Substitutions in a nanobody against a RelE/ParE family toxin

The target is a type II toxin-antitoxin system RelE/ParE family toxin.

Target sequence: MRLVITRAATRDLAEIEAFIARDSASAARRFVLKLLDACEGLVDQPRAYAEVGVQNLRKRPFDDYLIFYRLSETVEIVRILHAARDWVRLLDPATD

Starting nanobody, numbered sequentially along the chain: DVQLVESGGGLVQPGGSLRLSCAASGFTFSDYAMGWFRQAPGKEREFIGAINKNGKSAFYAVSEKGRFTISRDNSKNTLYLQMNSLRPEDTAVYYCAANRNILGILIQSLYWGQGTLVTVSS

Here is the predicted structure of the unmutated complex.
Amino acid sequence: MRLVITRAATRDLAEIEAFIARDSASAARRFVLKLLDACEGLVDQPRAYAEVGVQNLRKRPFDDYLIFYRLSETVEIVRILHAARDWVRLLDPATD
Amino acid sequence: DVQLVESGGGLVQPGGSLRLSCAASGFTFSDYAMGWFRQAPGKEREFIGAINKNGKSAFYAVSEKGRFTISRDNSKNTLYLQMNSLRPEDTAVYYCAANRNILGILIQSLYWGQGTLVTVSS
Repeated sequence: MRLVITRAATRDLAEIEAFIARDSASAARRFVLKLLDACEGLVDQPRAYAEVGVQNLRKRPFDDYLIFYRLSETVEIVRILHAARDWVRLLDPATD
Repeated sequence: DVQLVESGGGLVQPGGSLRLSCAASGFTFSDYAMGWFRQAPGKEREFIGAINKNGKSAFYAVSEKGRFTISRDNSKNTLYLQMNSLRPEDTAVYYCAANRNILGILIQSLYWGQGTLVTVSS
């Protein structure tokens, strides 16, 4: 099963890295690499996590973040957002 | 000196296939994640995909639509891009890139090749 990442999710990773790096660059890198490992693990268990109910998305919790992905012939990483944010609004294509 | 040299580009008809190679030297190839990018004239550089250092995991851009496959052979210090079902929109200069990990490829690549031109035209 192929793992795919959107430009939006890549920007989310960069923002997460930059935010944590304000305190520690090495901690930021280690954390975002663990996020990417969690994304890779979805290939092995793509249906293990809860459906969001909109946009054919599923969400995987990882620390304080949610990995939003879509499952078809691929695992598509759509967004990676902090769990405390208003992610319902942030996932709405009309507000992009 | 770190060097990445792409090859295998050329003129191909729509629907055709090409396999690009990227020969790496000047660093321990198996310690680096690798990626492919492309740039059409007048457009921004576009991410195609990235592969981890042991070749077991790869990320692809949504835009490639399953037509491209990244692989690597660490015994030959070579990265590959298999491109199938080529379209005129795939016409671009193709670049390989290297960084210590996948994050570096996705956000900031460290080393770049010189590029190889792929032209898809009838």

All structures and binding effects here are computed predictions, and none has been measured.

1. I107G removes a side chain in the binder's CDR3 that rests against A14 on a target helix. The binder bearing I107G is predicted to engage the target far less tightly than the starting design, which stays the baseline. No reliable bound structure emerges. Glycine probably costs both a hydrophobic contact and some loop rigidity.

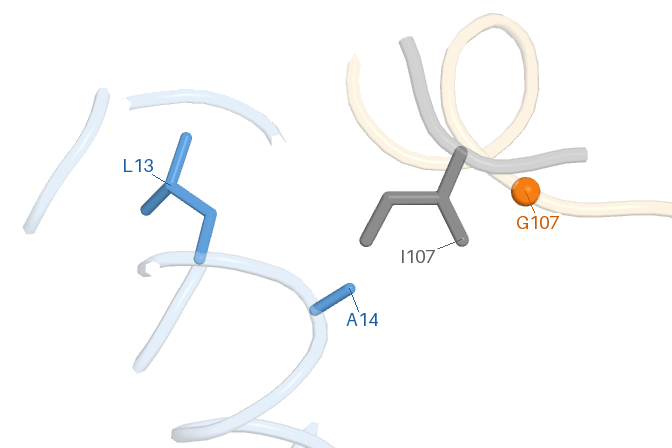
I107G near target L13 and A14, with the old side chain gray, the new residue orange and target residues blue. Throughout, dashed lines are the polar contacts of just the one model drawn; only those that persist from model to model count as bonds in the text.

2. F59Y/L103K changes binder F59 in CDR2, which sits against target L3, I5, L36, C39 and E40, and binder L103 in CDR3, which meets target R29, V32 and L36. This mutant is expected to be much less able to bind, and its placement is uncertain. A hydroxyl or a charge may be costly among these mostly nonpolar neighbours, but the two effects cannot be separated.

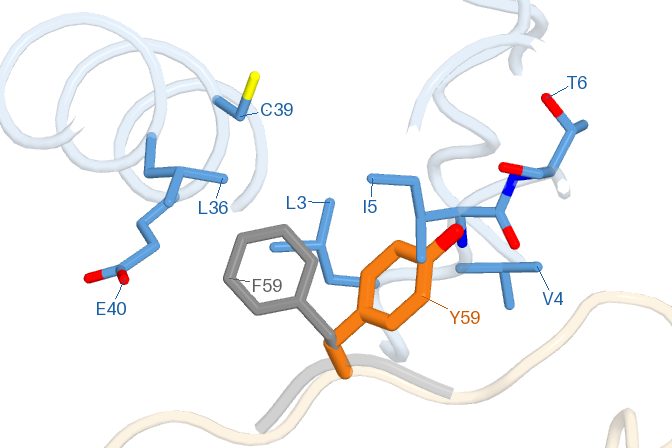
F59Y laid onto the baseline pose, near target L3, I5, L36, C39 and E40.

3. L103I swaps the binder leucine facing target R29, V32 and L36 for its isomer. Grafting it onto the baseline greatly loosens the predicted grip, leaving no trustworthy complex. Hydrophobicity hardly changes, so shape is the likely issue: isoleucine branches right beside the backbone.

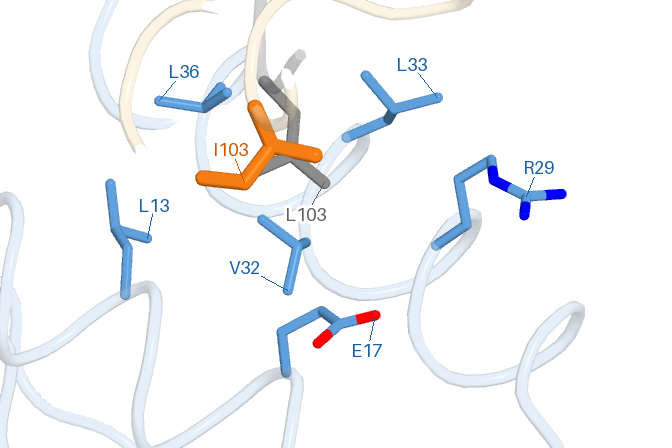
L103I with target R29, V32, L33 and L36.

4. Let's talk about N52T/L103F. Binder N52 in CDR2 has no consistent target contact, while L103 lies against target R29, V32 and L36. The pair helps predicted binding and becomes the baseline. F103 keeps target V32 and now reaches L13, A14 and E17, while T52 only grazes target E40. A ring spanning both helices is a plausible explanation, though neither substitution is tested alone.

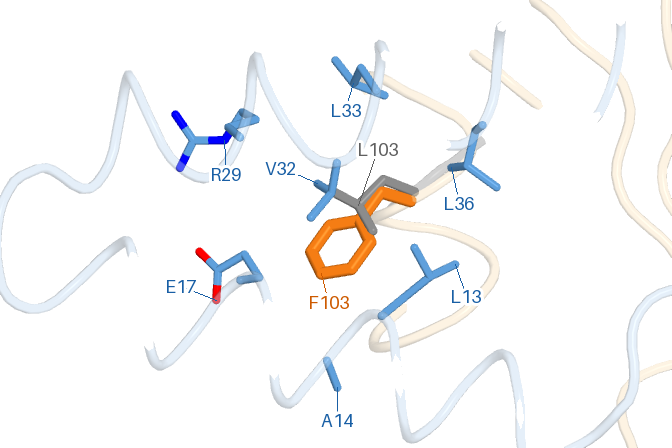
L103F with target L13, A14, E17 and V32.

5. F103T/L106I replaces the binder ring touching target L13, A14, E17 and V32, along with the CDR3 leucine touching target I5 and L36. The binder bearing both is modelled to engage far less tightly than the baseline, with no dependable pose. Two new β-branched residues may fit this loop poorly, and either could be responsible.

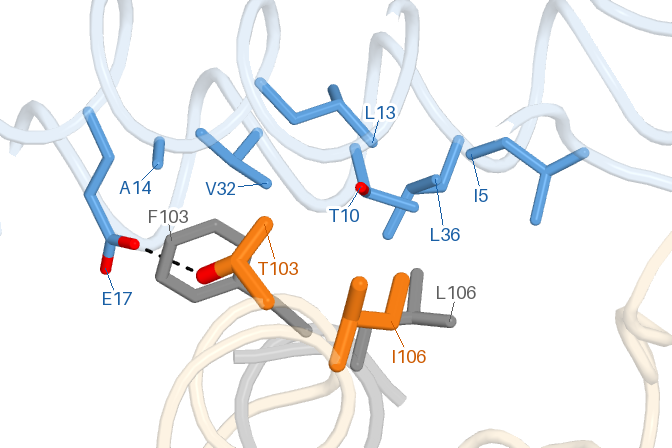
F103T/L106I with target I5, L13, A14, E17, V32 and L36.

6. L106Q puts an amide where the binder's leucine meets target I5 and L36. The mutant is predicted to be much less able to bind, and it cannot be placed with confidence. Glutamine would presumably shed water here without finding hydrogen-bond partners on those aliphatic side chains.

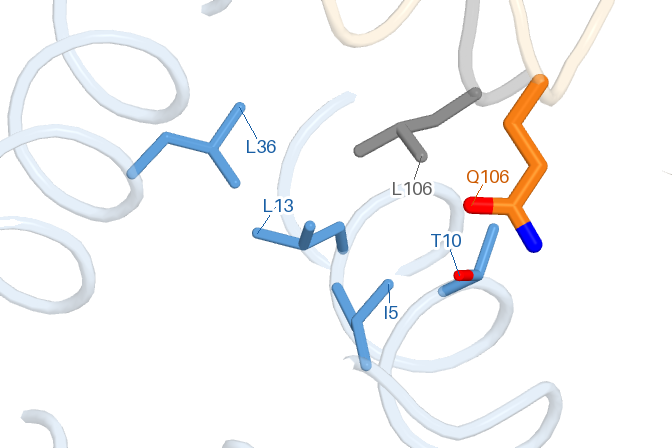
L106Q laid onto the baseline pose, near target I5, T10, L13 and L36.

7. F59H changes the binder ring nestled among target L3, I5, L36, C39 and E40. Adding it to the baseline sharply weakens the computed grip, and no convincing complex forms. Histidine is smaller and more polar than phenylalanine, suggesting that aromaticity alone does not satisfy this patch between strand and helix.

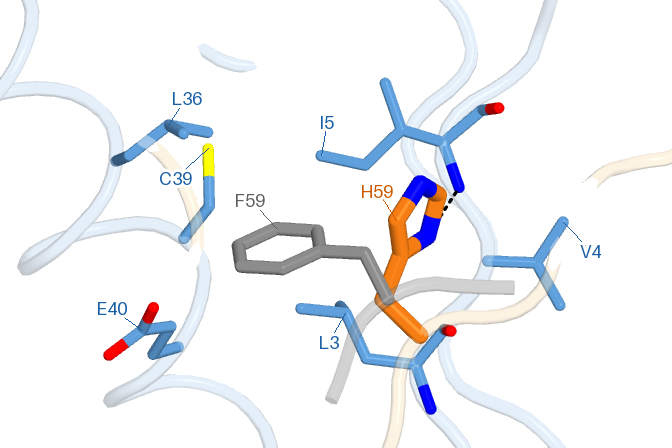
F59H with target L3, I5, L36, C39 and E40.

8. Consider N101R, which lengthens a CDR3 residue lying against target L33 and makes it positive. It badly hurts predicted binding, and the bound arrangement is unresolved. Arginine may not fit, or asparagine may be supporting the loop's shape.

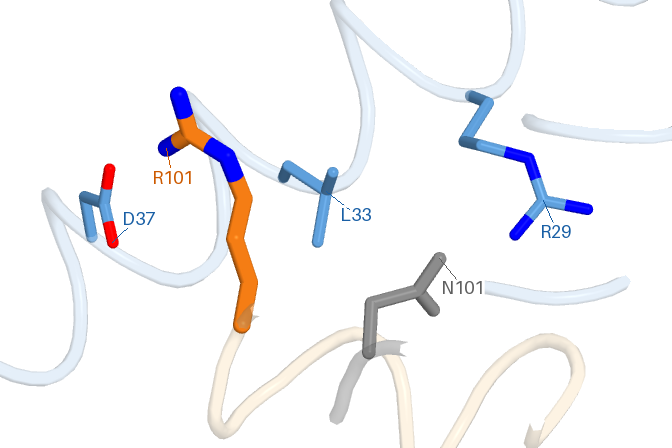
N101R with target R29, L33 and D37.

9. F103T, on its own this time, removes the binder ring that contacts target L13, A14, E17 and V32. The binder bearing it is predicted to hold the target far less tightly than the baseline does. T103 touches target V32, L33 and L36 but misses the other helix, and binder F59 and L106 both lose contact with target I5. The short side chain apparently lets the wider interface shift.

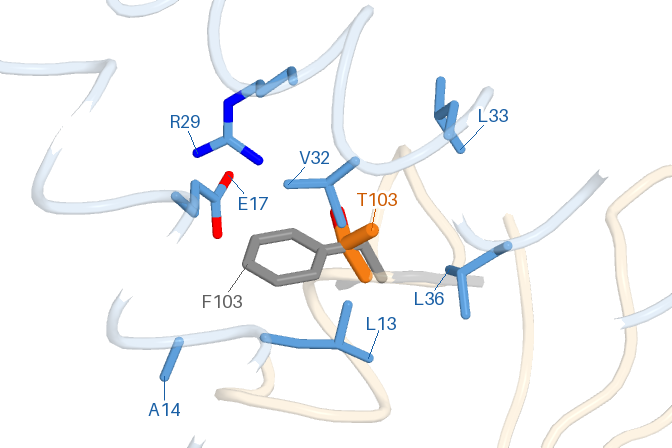
F103T with target L13, A14, E17, V32, L33 and L36.

10. F103R replaces the same ring, beside target L13, A14, E17 and V32, with a long cationic side chain. This mutant is expected to be better able to bind, and it becomes the baseline, with T52 retained. R103 forms a salt bridge with target E17 and lies along R29, V32 and L33. The likely advantage is that its aliphatic stem supplies packing while its tip pairs with the acid.

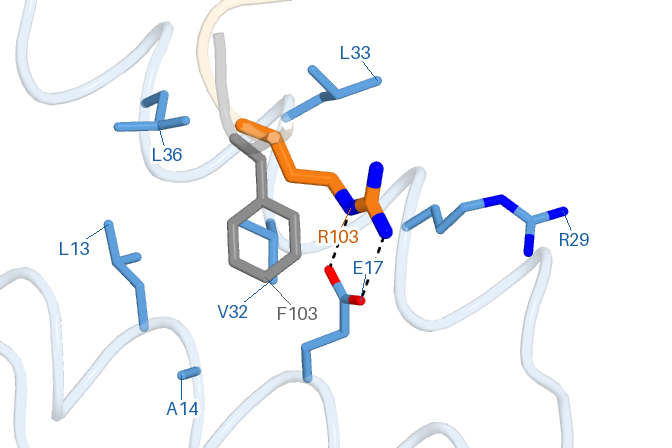
F103R with target E17, R29, V32 and L33.

11. F59I/N101W takes away the binder ring against target L3, I5, L36, C39 and E40, and puts a large ring in place of the asparagine on target L33. Grafting the pair onto the baseline greatly loosens its modelled grip. With no credible pose to inspect, a gap at 59 and crowding at 101 both remain possible.

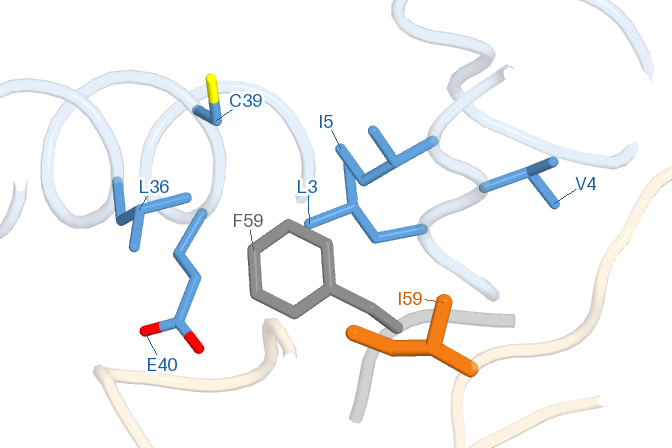
F59I with target L3, I5, L36, C39 and E40.

12. Let's talk about F59V/R103D. It shrinks the binder residue on the target's L3/I5/L36 patch and reverses the charge paired with target E17. Predicted binding suffers heavily, and the binder has no well-defined position. Valine may underfill the patch and aspartate may repel E17, but their shares are unknown.

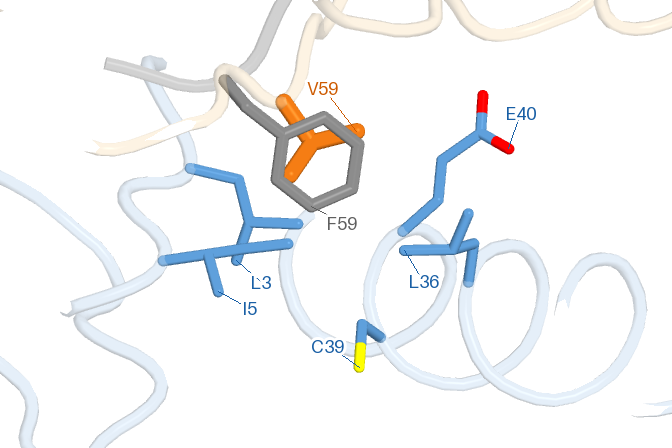
F59V with target L3, I5, L36, C39 and E40.

13. L106E introduces an acid at the binder leucine seen against target I5 and L36. The binder bearing it is computed to engage far less tightly than the baseline, and its contacts cannot be assigned. As with glutamine, the likely cost is burying a polar group against a hydrophobic surface.

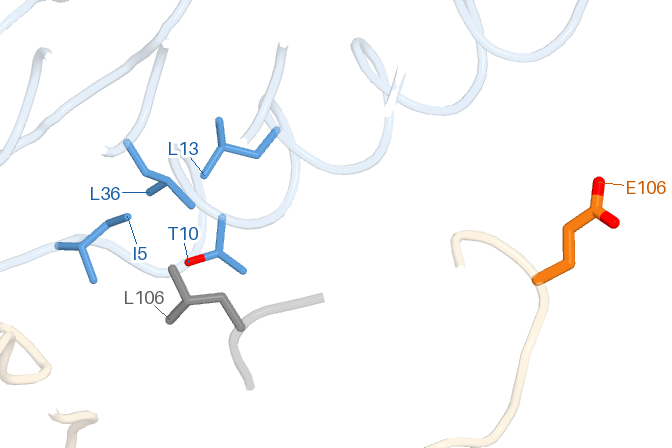
L106E laid onto the baseline pose, near target I5, T10, L13 and L36.

14. N101R again replaces the binder asparagine on target L33, now with R103 in the same loop. The mutant is predicted to be much less able to bind and yields no reliable complex. Seeing this with both F103 and R103 suggests that the problem belongs to position 101 itself.

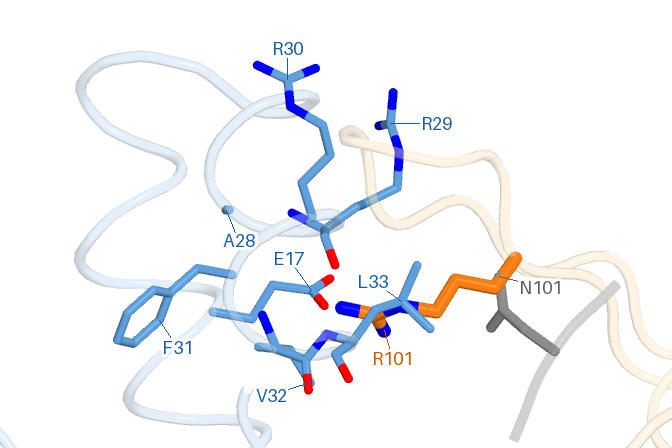
N101R laid onto the baseline pose, near target E17, R29, R30, V32 and L33.

15. N101R/I102F enlarges adjacent CDR3 residues, of which N101 contacts target L33 and I102 just brushes target L36. Adding both to the baseline severely weakens its predicted grip, and the pose is uncertain. N101R alone could account for that, so we learn only that I102F does not rescue it.

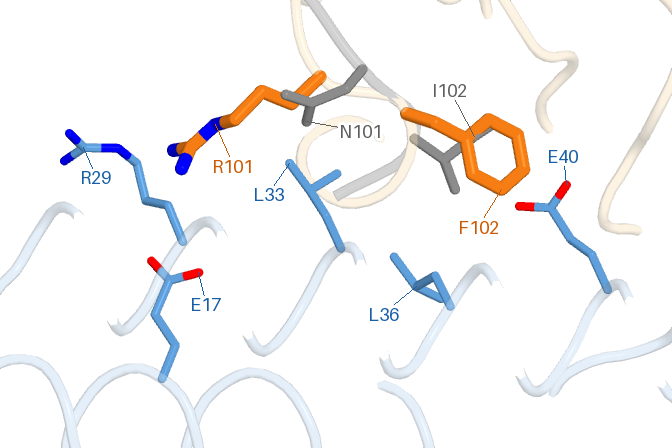
N101R/I102F laid onto the baseline pose, near target R29, L33, L36 and E40.

16. Take N101V, which replaces the binder amide against target L33 with a nonpolar group of similar size. It hurts modelled binding greatly, leaving no clear bound structure. Bulk alone therefore seems not to explain this position's sensitivity, and asparagine's polarity or backbone preferences may matter.

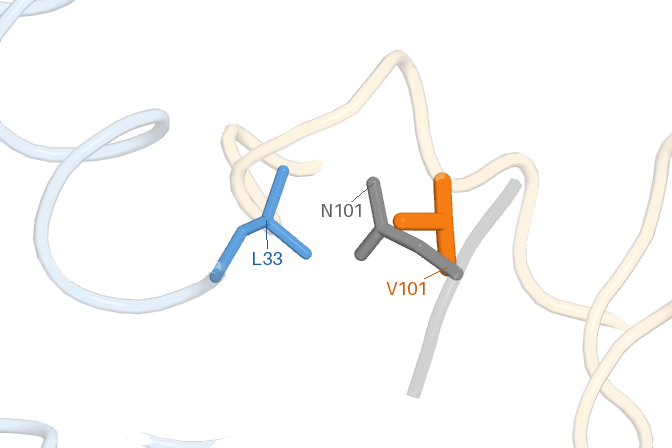
N101V with target L33.

17. A58V/S109P changes a CDR2 alanine that skims target L3 and a CDR3 serine with no lasting target contact. The binder bearing both is predicted to engage more tightly than the baseline, and both are kept. V58 still only skims L3 and P109 gains no steady contact, so the contacts do not explain the result. Stiffer loops are one possibility, but neither substitution can be credited individually.

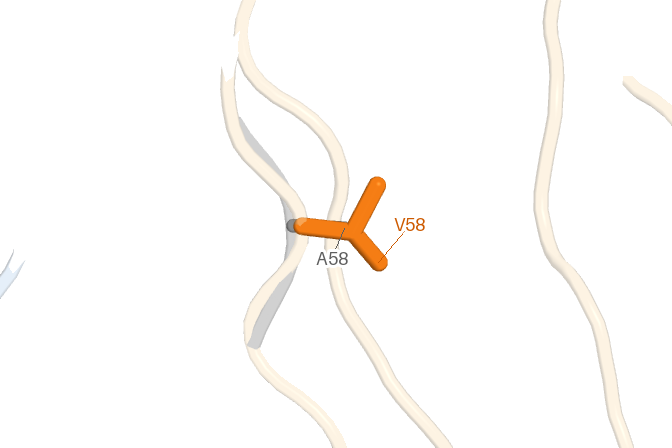
A58V, with no target residue close enough to be drawn.

The best design in the series carries N52T/A58V/L103R/S109P. It is predicted to bind far better than the start, and its interface is modelled with confidence.

Final sequence: DVQLVESGGGLVQPGGSLRLSCAASGFTFSDYAMGWFRQAPGKEREFIGAITKNGKSVFYAVSEKGRFTISRDNSKNTLYLQMNSLRPEDTAVYYCAANRNIRGILIQPLYWGQGTLVTVSS

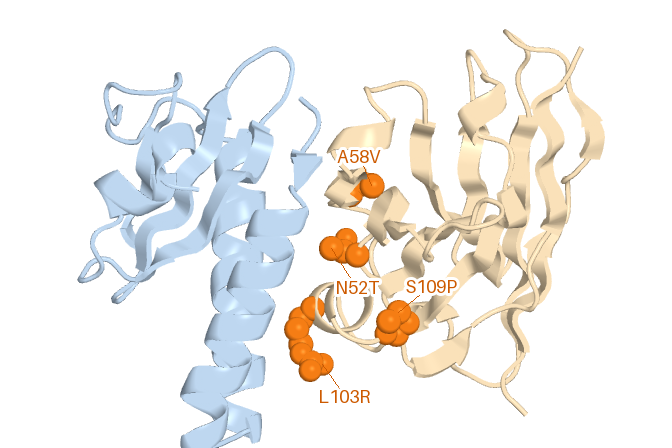
The whole final complex, with the target pale blue, the binder pale orange and side chains that differ from the start as orange spheres.

The predictions favor a binder that pairs with the target's N-terminal strand while covering the neighbouring helices. In the framework, Y60 makes backbone hydrogen bonds with target L3 and I5, and V62 rests on target V4, T6 and E76. Target R2 forms a salt bridge with binder E64 and a hydrogen bond with the backbone of binder F68. In CDR2, S57 hydrogen-bonds to target E40. None of these binder positions is varied here, so their tolerance is unknown.

Among the varied binder positions, the predictions favor phenylalanine at 59 for the patch between strand and helix, leucine at 106 against target L36, and asparagine at 101 beside target L33. Position 103 does best with a long side chain, particularly arginine, which both packs and pairs with target E17. Keep isoleucine at 107 over glycine, although it is not among the final contacts. T52 and the V58/P109 pair are worth retaining, with their individual value unresolved.

The predictions argue against histidine at 59, arginine or valine at 101, β-branched residues at 103, and polar or acidic residues at 106.